The target is a DUF2087 domain-containing protein from Campylobacterales.

Target sequence: MHYQYLKNFISERVRKNDIFVPAMILFLIKNEGHGTIQEIARLLYIFDFRHDLEYYDTIVEKFAGVLLEEYNIVRREGRTYYLHTWPLNKNEIFAITKQCMEVSNGFFTNLHNPDEPLRKAS

Starting minibinder sequence: MSEELLKIKNEFYKEYDELSKKYGKILPKLKEEDQDFLFEMVDEYFKIFRKYLKLYLEWKKKNQ

The predicted pose of the binder on its target:
């Protein structure tokens, strides 16, 4: 898997207001390249807090995980996803982690006003 | 949402916002030599995620 491919993929999800795919990737990087559907869904639930936990199981299993498999970013074995980090090196993992954190902070900033222009307290 | 869940949600967002204020201007400026600092920062965010996940799971167990 090429770094530019993954970087462009994450940027496209941001343009579509998808926070779940970047958050899943961030979790997998932090969790030594793997995560169960349940572990990932719990992160997405806490991050979003808008639906029942079962909704986020569905998001992971039927949407985010499926999309990441289609793009060969993860593989699934049973109920566990594994980040397909090859050929990512240490610096590429750094850059993707930074990108995911920047997306997450941007999403949180907009969470209170998702459909309005950005406003920041001065 | 129950009053107790709303409290958990609001406290999580407060702590998350505090971290984002602390790190928000620094994050875009990080370079590869700052790798350890980036992962320490990510660890701080995941610490509050795990804290509030634990509170949620305790609430869920209590309200089965």
């Amino acid at each position: 898997m090429h770094y530019q491919y993954l970087k462009n993929f994450i940027s496209e999800r941001v343009r579509k207001n998808d926070i779940f795919v970047p958050a899943m990737i961030l979790f997998l990087i932090k969790n030594e390249g793997h995560g169960t559907i349940q572990e990932i869904a719990r992160l997405l639930y806490i991050f979003d807090f808008r639906h029942d936990l079962e909704y986020y199981d569905t998001i992971v299993e039927k949407f985010a995980g499926v999309l990441l498999e289609e793009y060969n970013i993860v593989r699934r074995e049973g109920r566990t996803y594994y980040l397909h980090t090859w050929p990512l090196n240490k610096n590429e993992i750094f850059a993707i982690t930074k990108q995911c954190m920047e997306v997450s902070n941007g999403f949180f900033t907009n969470l209170h006003n998702p459909d309005e222009p950005l406003r920041k307290a001065s | 949402m129950s009053e107790e869940l709303l409290k958990i949600k609001n406290e999580f967002y407060k702590e998350y916002d505090e971290l984002s204020k602390k790190y928000g201007k620094i994050l875009p400026k990080l370079k590869e030599e700052d790798q350890d600092f980036l992962f320490e920062m990510v660890d701080e965010y995941f610490k509050i995620f795990r804290k509030y996940l634990k509170l949620y799971l305790e609430w869920k167990k209590k309200n089965q």

All structures and effects described here were computed from models of the binding interface, and none was measured.

The first design combined K9R and S20N in the binder's first helix, and predicted binding was improved. Arg9 lay against target Phe49, as the lysine had. Ser20 had only grazed target Asn105 and Phe108, whereas the larger asparagine rested against Asn105. An unfavorable approach between binder Arg50 and target Lys30, both positive, also disappeared. Neither substitution could be credited alone, and both were kept in the parent sequence, the basis for further designs.

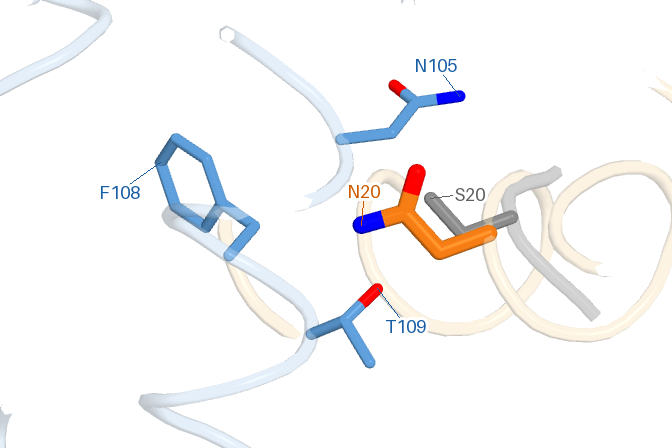
S20N beside target Asn105, Phe108 and Thr109, with the old side chain in gray, the new one in orange and target residues in blue. Here and below, any dashes link polar atoms that lie close in one sampled model; only those that persist from model to model count as bonds in the text.

With N20D, the design scored below the parent sequence. Aspartate resembles asparagine in shape, but it made only glancing contact with target Asn105, and binder Phe49 exchanged target Arg42 and Ile46 for Phe47. A negative charge, which is costly to shield from water, may have suited this spot less than a neutral amide. Asn20 stayed.

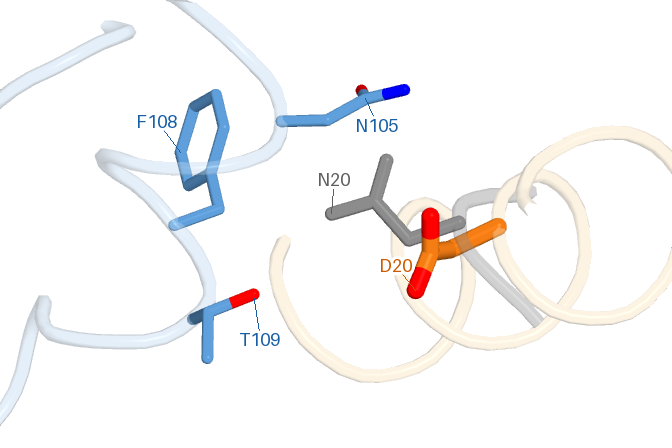
N20D beside target Asn105, Phe108 and Thr109.

F49Y, in the second helix, increased predicted affinity. The tyrosine kept the phenylalanine's contacts with target Arg42, Leu43 and Ile46, reached Phe47, and formed a hydrogen bond to the Leu43 backbone. Its hydroxyl plausibly added a polar anchor without sacrificing ring packing, although the bond appeared in only some later models. Tyr49 joined the parent sequence.

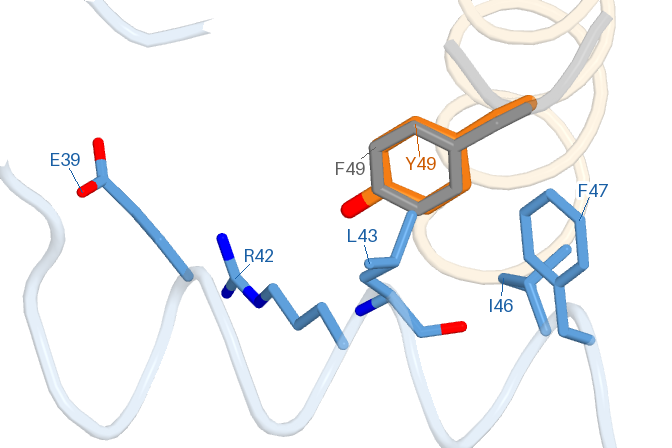
F49Y among target Glu39, Arg42, Leu43, Ile46 and Phe47.

The modelled interface improved with F46W. Tryptophan gave up target Leu26 but retained Phe27, Lys30 and Leu43, whose nonpolar surfaces its broader ring may have covered more fully. Elsewhere, binder Gln35 gained a hydrogen bond to target Asn91 and binder Asp36 a salt bridge to target Lys90, while binder Tyr13 and Tyr16 lost hydrogen bonds to the target backbone. The benefit therefore need not have been purely local. Trp46 was carried forward.

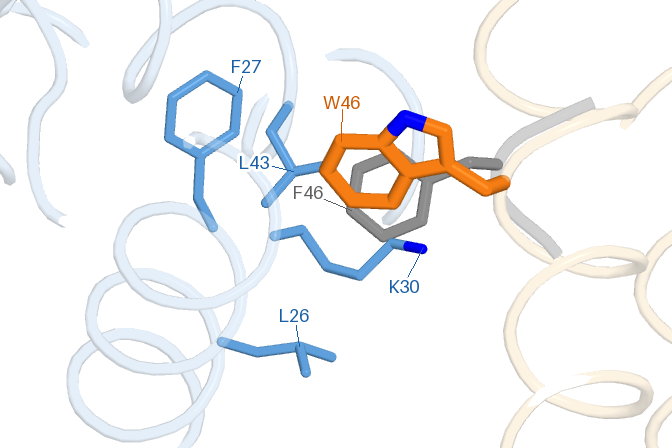
F46W among target Leu26, Phe27, Lys30 and Leu43.

Together, K21E and E32M reduced predicted binding. Binder position 21 had no lasting contact with the target in either form, and Met32, in the loop between the helices, touched target Asn91 and Phe94 just as the glutamate had. The salt bridge from binder Asp36 to target Lys90 was lost, a possible cause that could not be assigned to either substitution. Both were discarded.

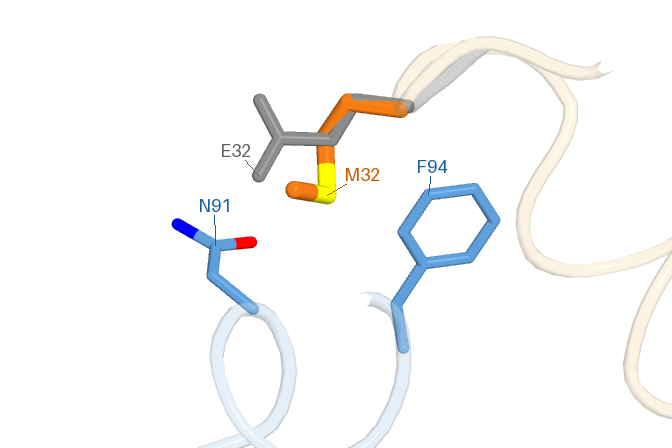
E32M beside target Asn91 and Phe94.

Y52F was predicted to be harmful and was not kept. Either ring merely brushed target Ile46, so direct contact did not explain the result. Binder Ile8 and Tyr13 drew away from target Phe49, and binder Leu53 from target Ile46, suggesting that removing the hydroxyl had affected how the helices sat.

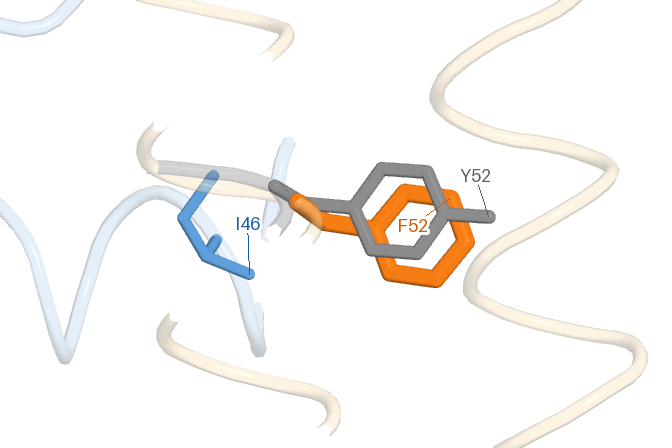
Y52F near target Ile46.

A design carrying Y49Q and L57Y scored far below the parent sequence. Binder Tyr49 had spanned target Arg42, Leu43, Ile46 and Phe47, but the smaller, polar glutamine touched only Phe47. Binder Tyr57 preserved the leucine's contact with target Arg42 and added a hydrogen bond to it. Loss of the ring at position 49 was the likelier cause, though the substitutions were not tested separately. Neither was retained.

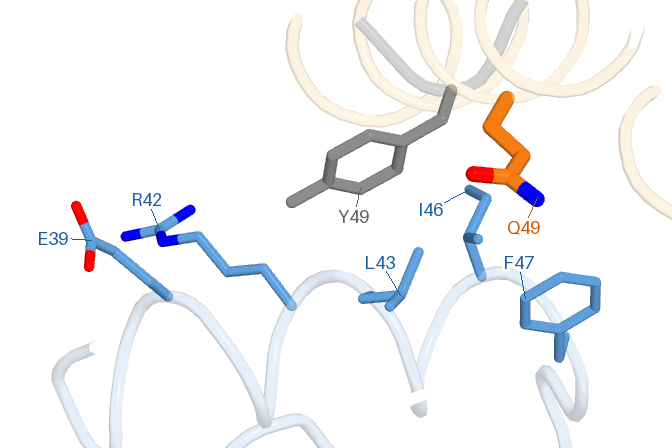
Y49Q among target Glu39, Arg42, Leu43, Ile46 and Phe47.

Predicted affinity decreased with L19P. Neither side chain held a contact with the target, but proline lacks the backbone NH that a helix uses for hydrogen bonding. It probably distorted the first helix, consistent with binder Tyr13 losing target Phe49. The parent sequence kept Leu19.

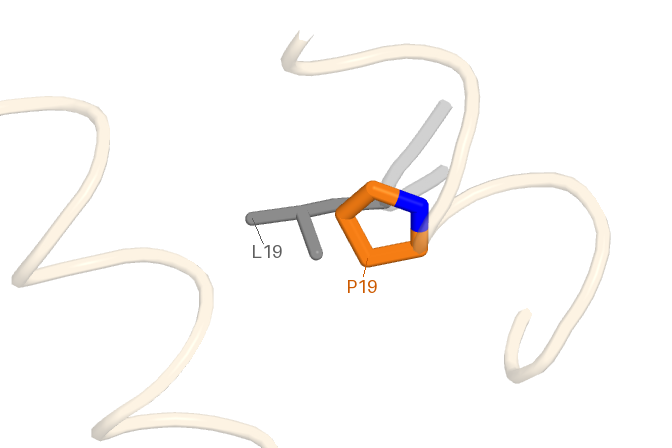
L19P, with no target residue close enough to be drawn.

The pair I48L and K61E left predicted binding essentially unchanged. Neither binder position engaged the target before or after, which may explain why even a charge reversal was tolerated. The pair was not adopted.

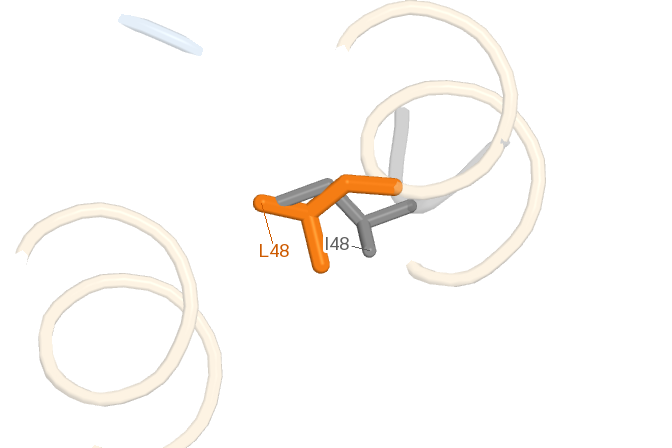
I48L, with no target residue close enough to be drawn.

With K60R, the modelled interface deteriorated. The lysine had scarcely reached target Leu53, whereas arginine lay against it and formed a salt bridge with target Glu54. Binder Tyr13 meanwhile traded target Phe49 for Leu111. These contacts did not clearly account for the decline, but they showed that a new salt bridge is no guarantee of a better design. Lys60 remained.

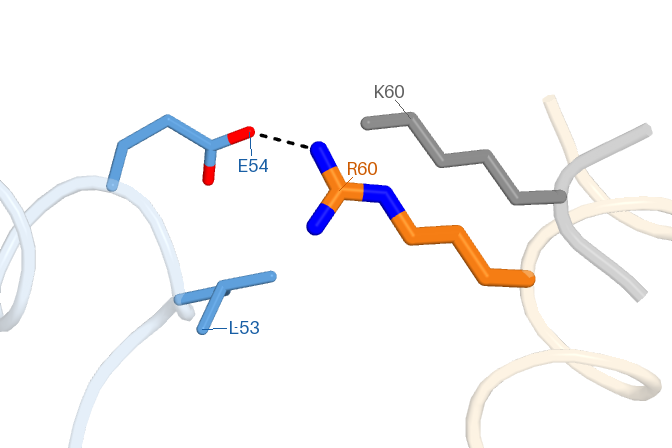
K60R beside target Leu53 and Glu54.

L27I reduced predicted binding and was set aside. The binder's leucine had lain across target Lys98, Met101 and Glu102, while isoleucine reached only Met101. The two are equal in size, but isoleucine branches nearer the backbone, a shape that apparently fitted this surface less well.

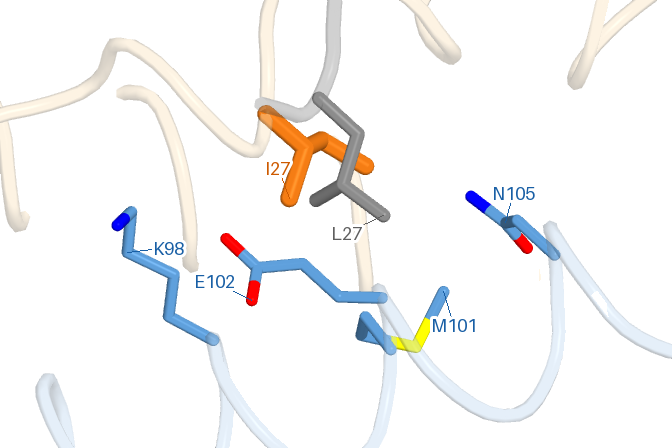
L27I near target Lys98, Met101, Glu102 and Asn105.

Combining L38F with V42M was predicted to be harmless, with no clear gain. Binder Phe38 met the same target residues as the leucine: Phe94, Thr97 and Lys98. Binder Met42 kept target Met101 and exchanged Lys30 for Thr97. The added bulk seemed to redistribute the packing without improving it, and the parent sequence stood.

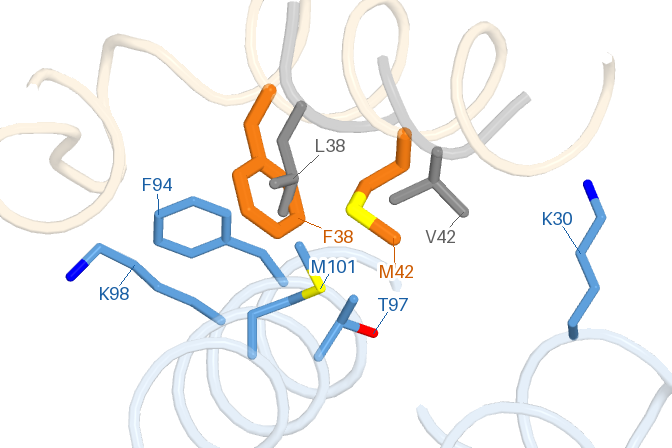
L38F and V42M among target Lys30, Phe94, Thr97, Lys98 and Met101.

L38Y scored about level with the parent sequence. Tyrosine stayed against target Phe94 and Lys98 and formed hydrogen bonds to Thr97 and the Lys98 backbone. However, binder Glu32 and Gln35 lost packing against target Asn91 and Lys90, respectively, and binder Arg50 again approached the like-charged target Lys30. Gains and losses may have cancelled, and Leu38 was retained.

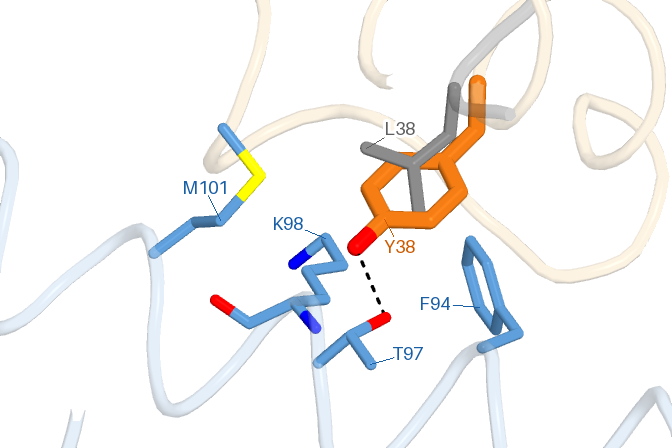
L38Y among target Phe94, Thr97, Lys98 and Met101.

Predicted affinity decreased sharply with N20V and Y49W. Binder Asn20 touched target Phe108 in the parent sequence's model, and valine touched Asn105 instead. Binder Trp49 retained target Arg42, Leu43 and Ile46 but lost Phe47, and the salt bridge from binder Asp36 to target Lys90 disappeared. Tryptophan may have been too bulky here, although valine could also have contributed. Both were dropped.

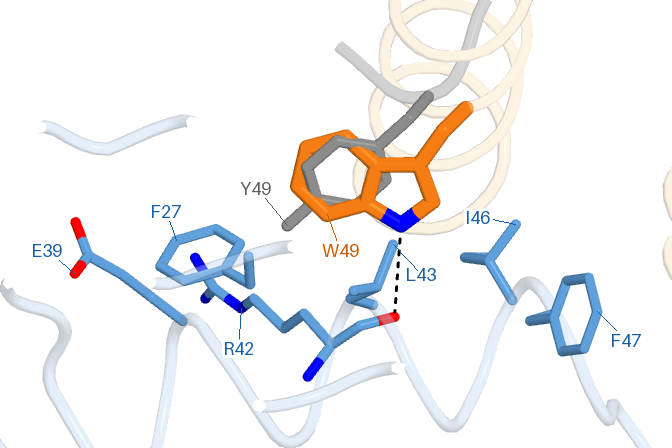
Y49W among target Phe27, Glu39, Arg42, Leu43, Ile46 and Phe47.

E32R was predicted to be very harmful. Arginine kept the glutamate's contacts with target Asn91 and Phe94, formed a hydrogen bond to Asn91 and reached Lys90. Yet binder Gln35 lost its own hydrogen bond to Asn91, and binder Asp36 and Phe39 both lost Lys90. Placing a positive charge beside that lysine probably disrupted the surrounding network, so Glu32 stayed.

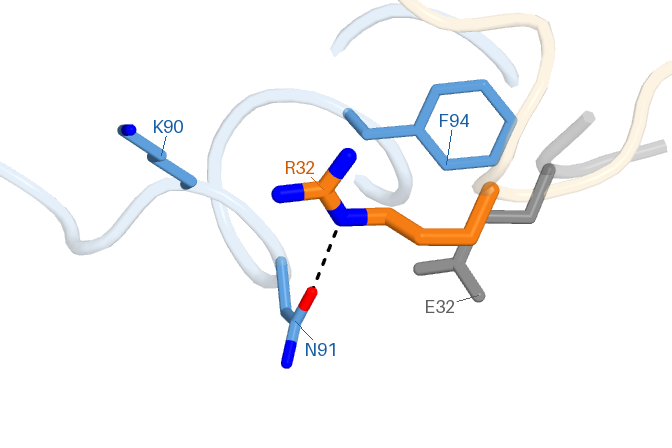
E32R beside target Lys90, Asn91 and Phe94.

The L27M design scored below the parent sequence and was not pursued. Methionine held target Met101 and Glu102 but, like isoleucine, missed Lys98. Binder Ile8 and Tyr13 also lost target Phe49. Hydrophobicity alone appeared insufficient at position 27, where leucine's shape gave the broader contact.

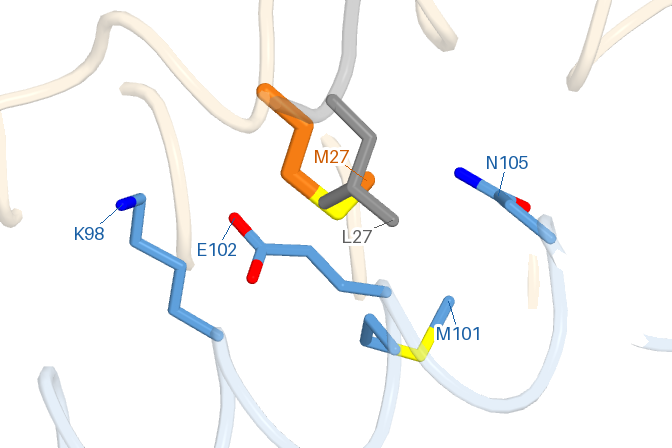
L27M near target Lys98, Met101, Glu102 and Asn105.

V42Y reduced predicted binding. Valine had sat against target Lys30 and Met101, and tyrosine left Lys30 to reach Leu26 and Thr97 while keeping Met101. Binder Ile8 lost target Phe49 and binder Leu53 lost target Ile46, so the large ring may have shifted the binder. Val42 was kept.

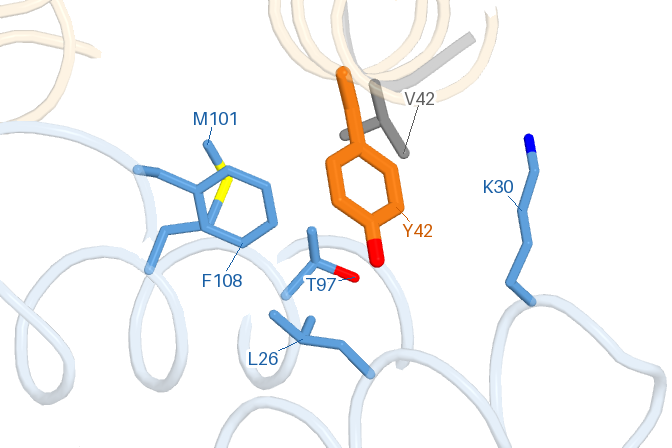
V42Y among target Leu26, Lys30, Thr97, Met101 and Phe108.

The best design overall carried K9R, S20N, F46W and F49Y. Its interface was modelled with confidence, and its predicted binding was greatly improved over that of the starting sequence.

Final sequence: MSEELLKIRNEFYKEYDELNKKYGKILPKLKEEDQDFLFEMVDEYWKIYRKYLKLYLEWKKKNQ

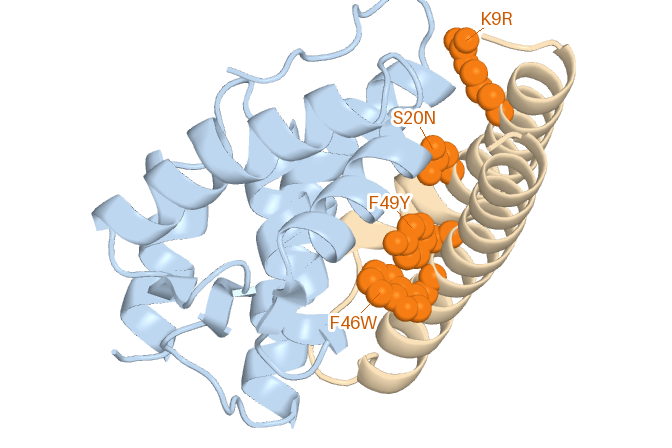
The final complex, with the target in pale blue, the binder in pale orange and side chains that differ from the start as orange spheres.

Against this target, the predictions favored well-matched aromatic residues on the binder's second helix: tryptophan at 46 against target Phe27, Lys30 and Leu43, and tyrosine at 49 against target Arg42, Leu43, Ile46 and Phe47. On the first helix, binder Ile8, Arg9, Phe12, Tyr13 and Tyr16 covered the nonpolar surface formed by target Ile46, Phe47, Phe49 and Phe108, and a neutral amide was preferred to an acid at position 20. Along target Phe94 to Glu102, the models favored leucine at binder position 27 and accepted leucine or an aromatic ring at 38, with a compact valine sufficient at 42. Binder Glu32, Gln35 and Asp36 provided polar partners near target Lys90 and Asn91, and binder Asp43 paired with target Lys30.

The predictions argued against a positive charge at binder position 32, proline within the first helix, tyrosine at 42 and, less certainly, glutamine or tryptophan at 49. Even the conservative Y52F and K60R were disfavored, and new hydrogen bonds or salt bridges often brought no predicted benefit when existing contacts were lost.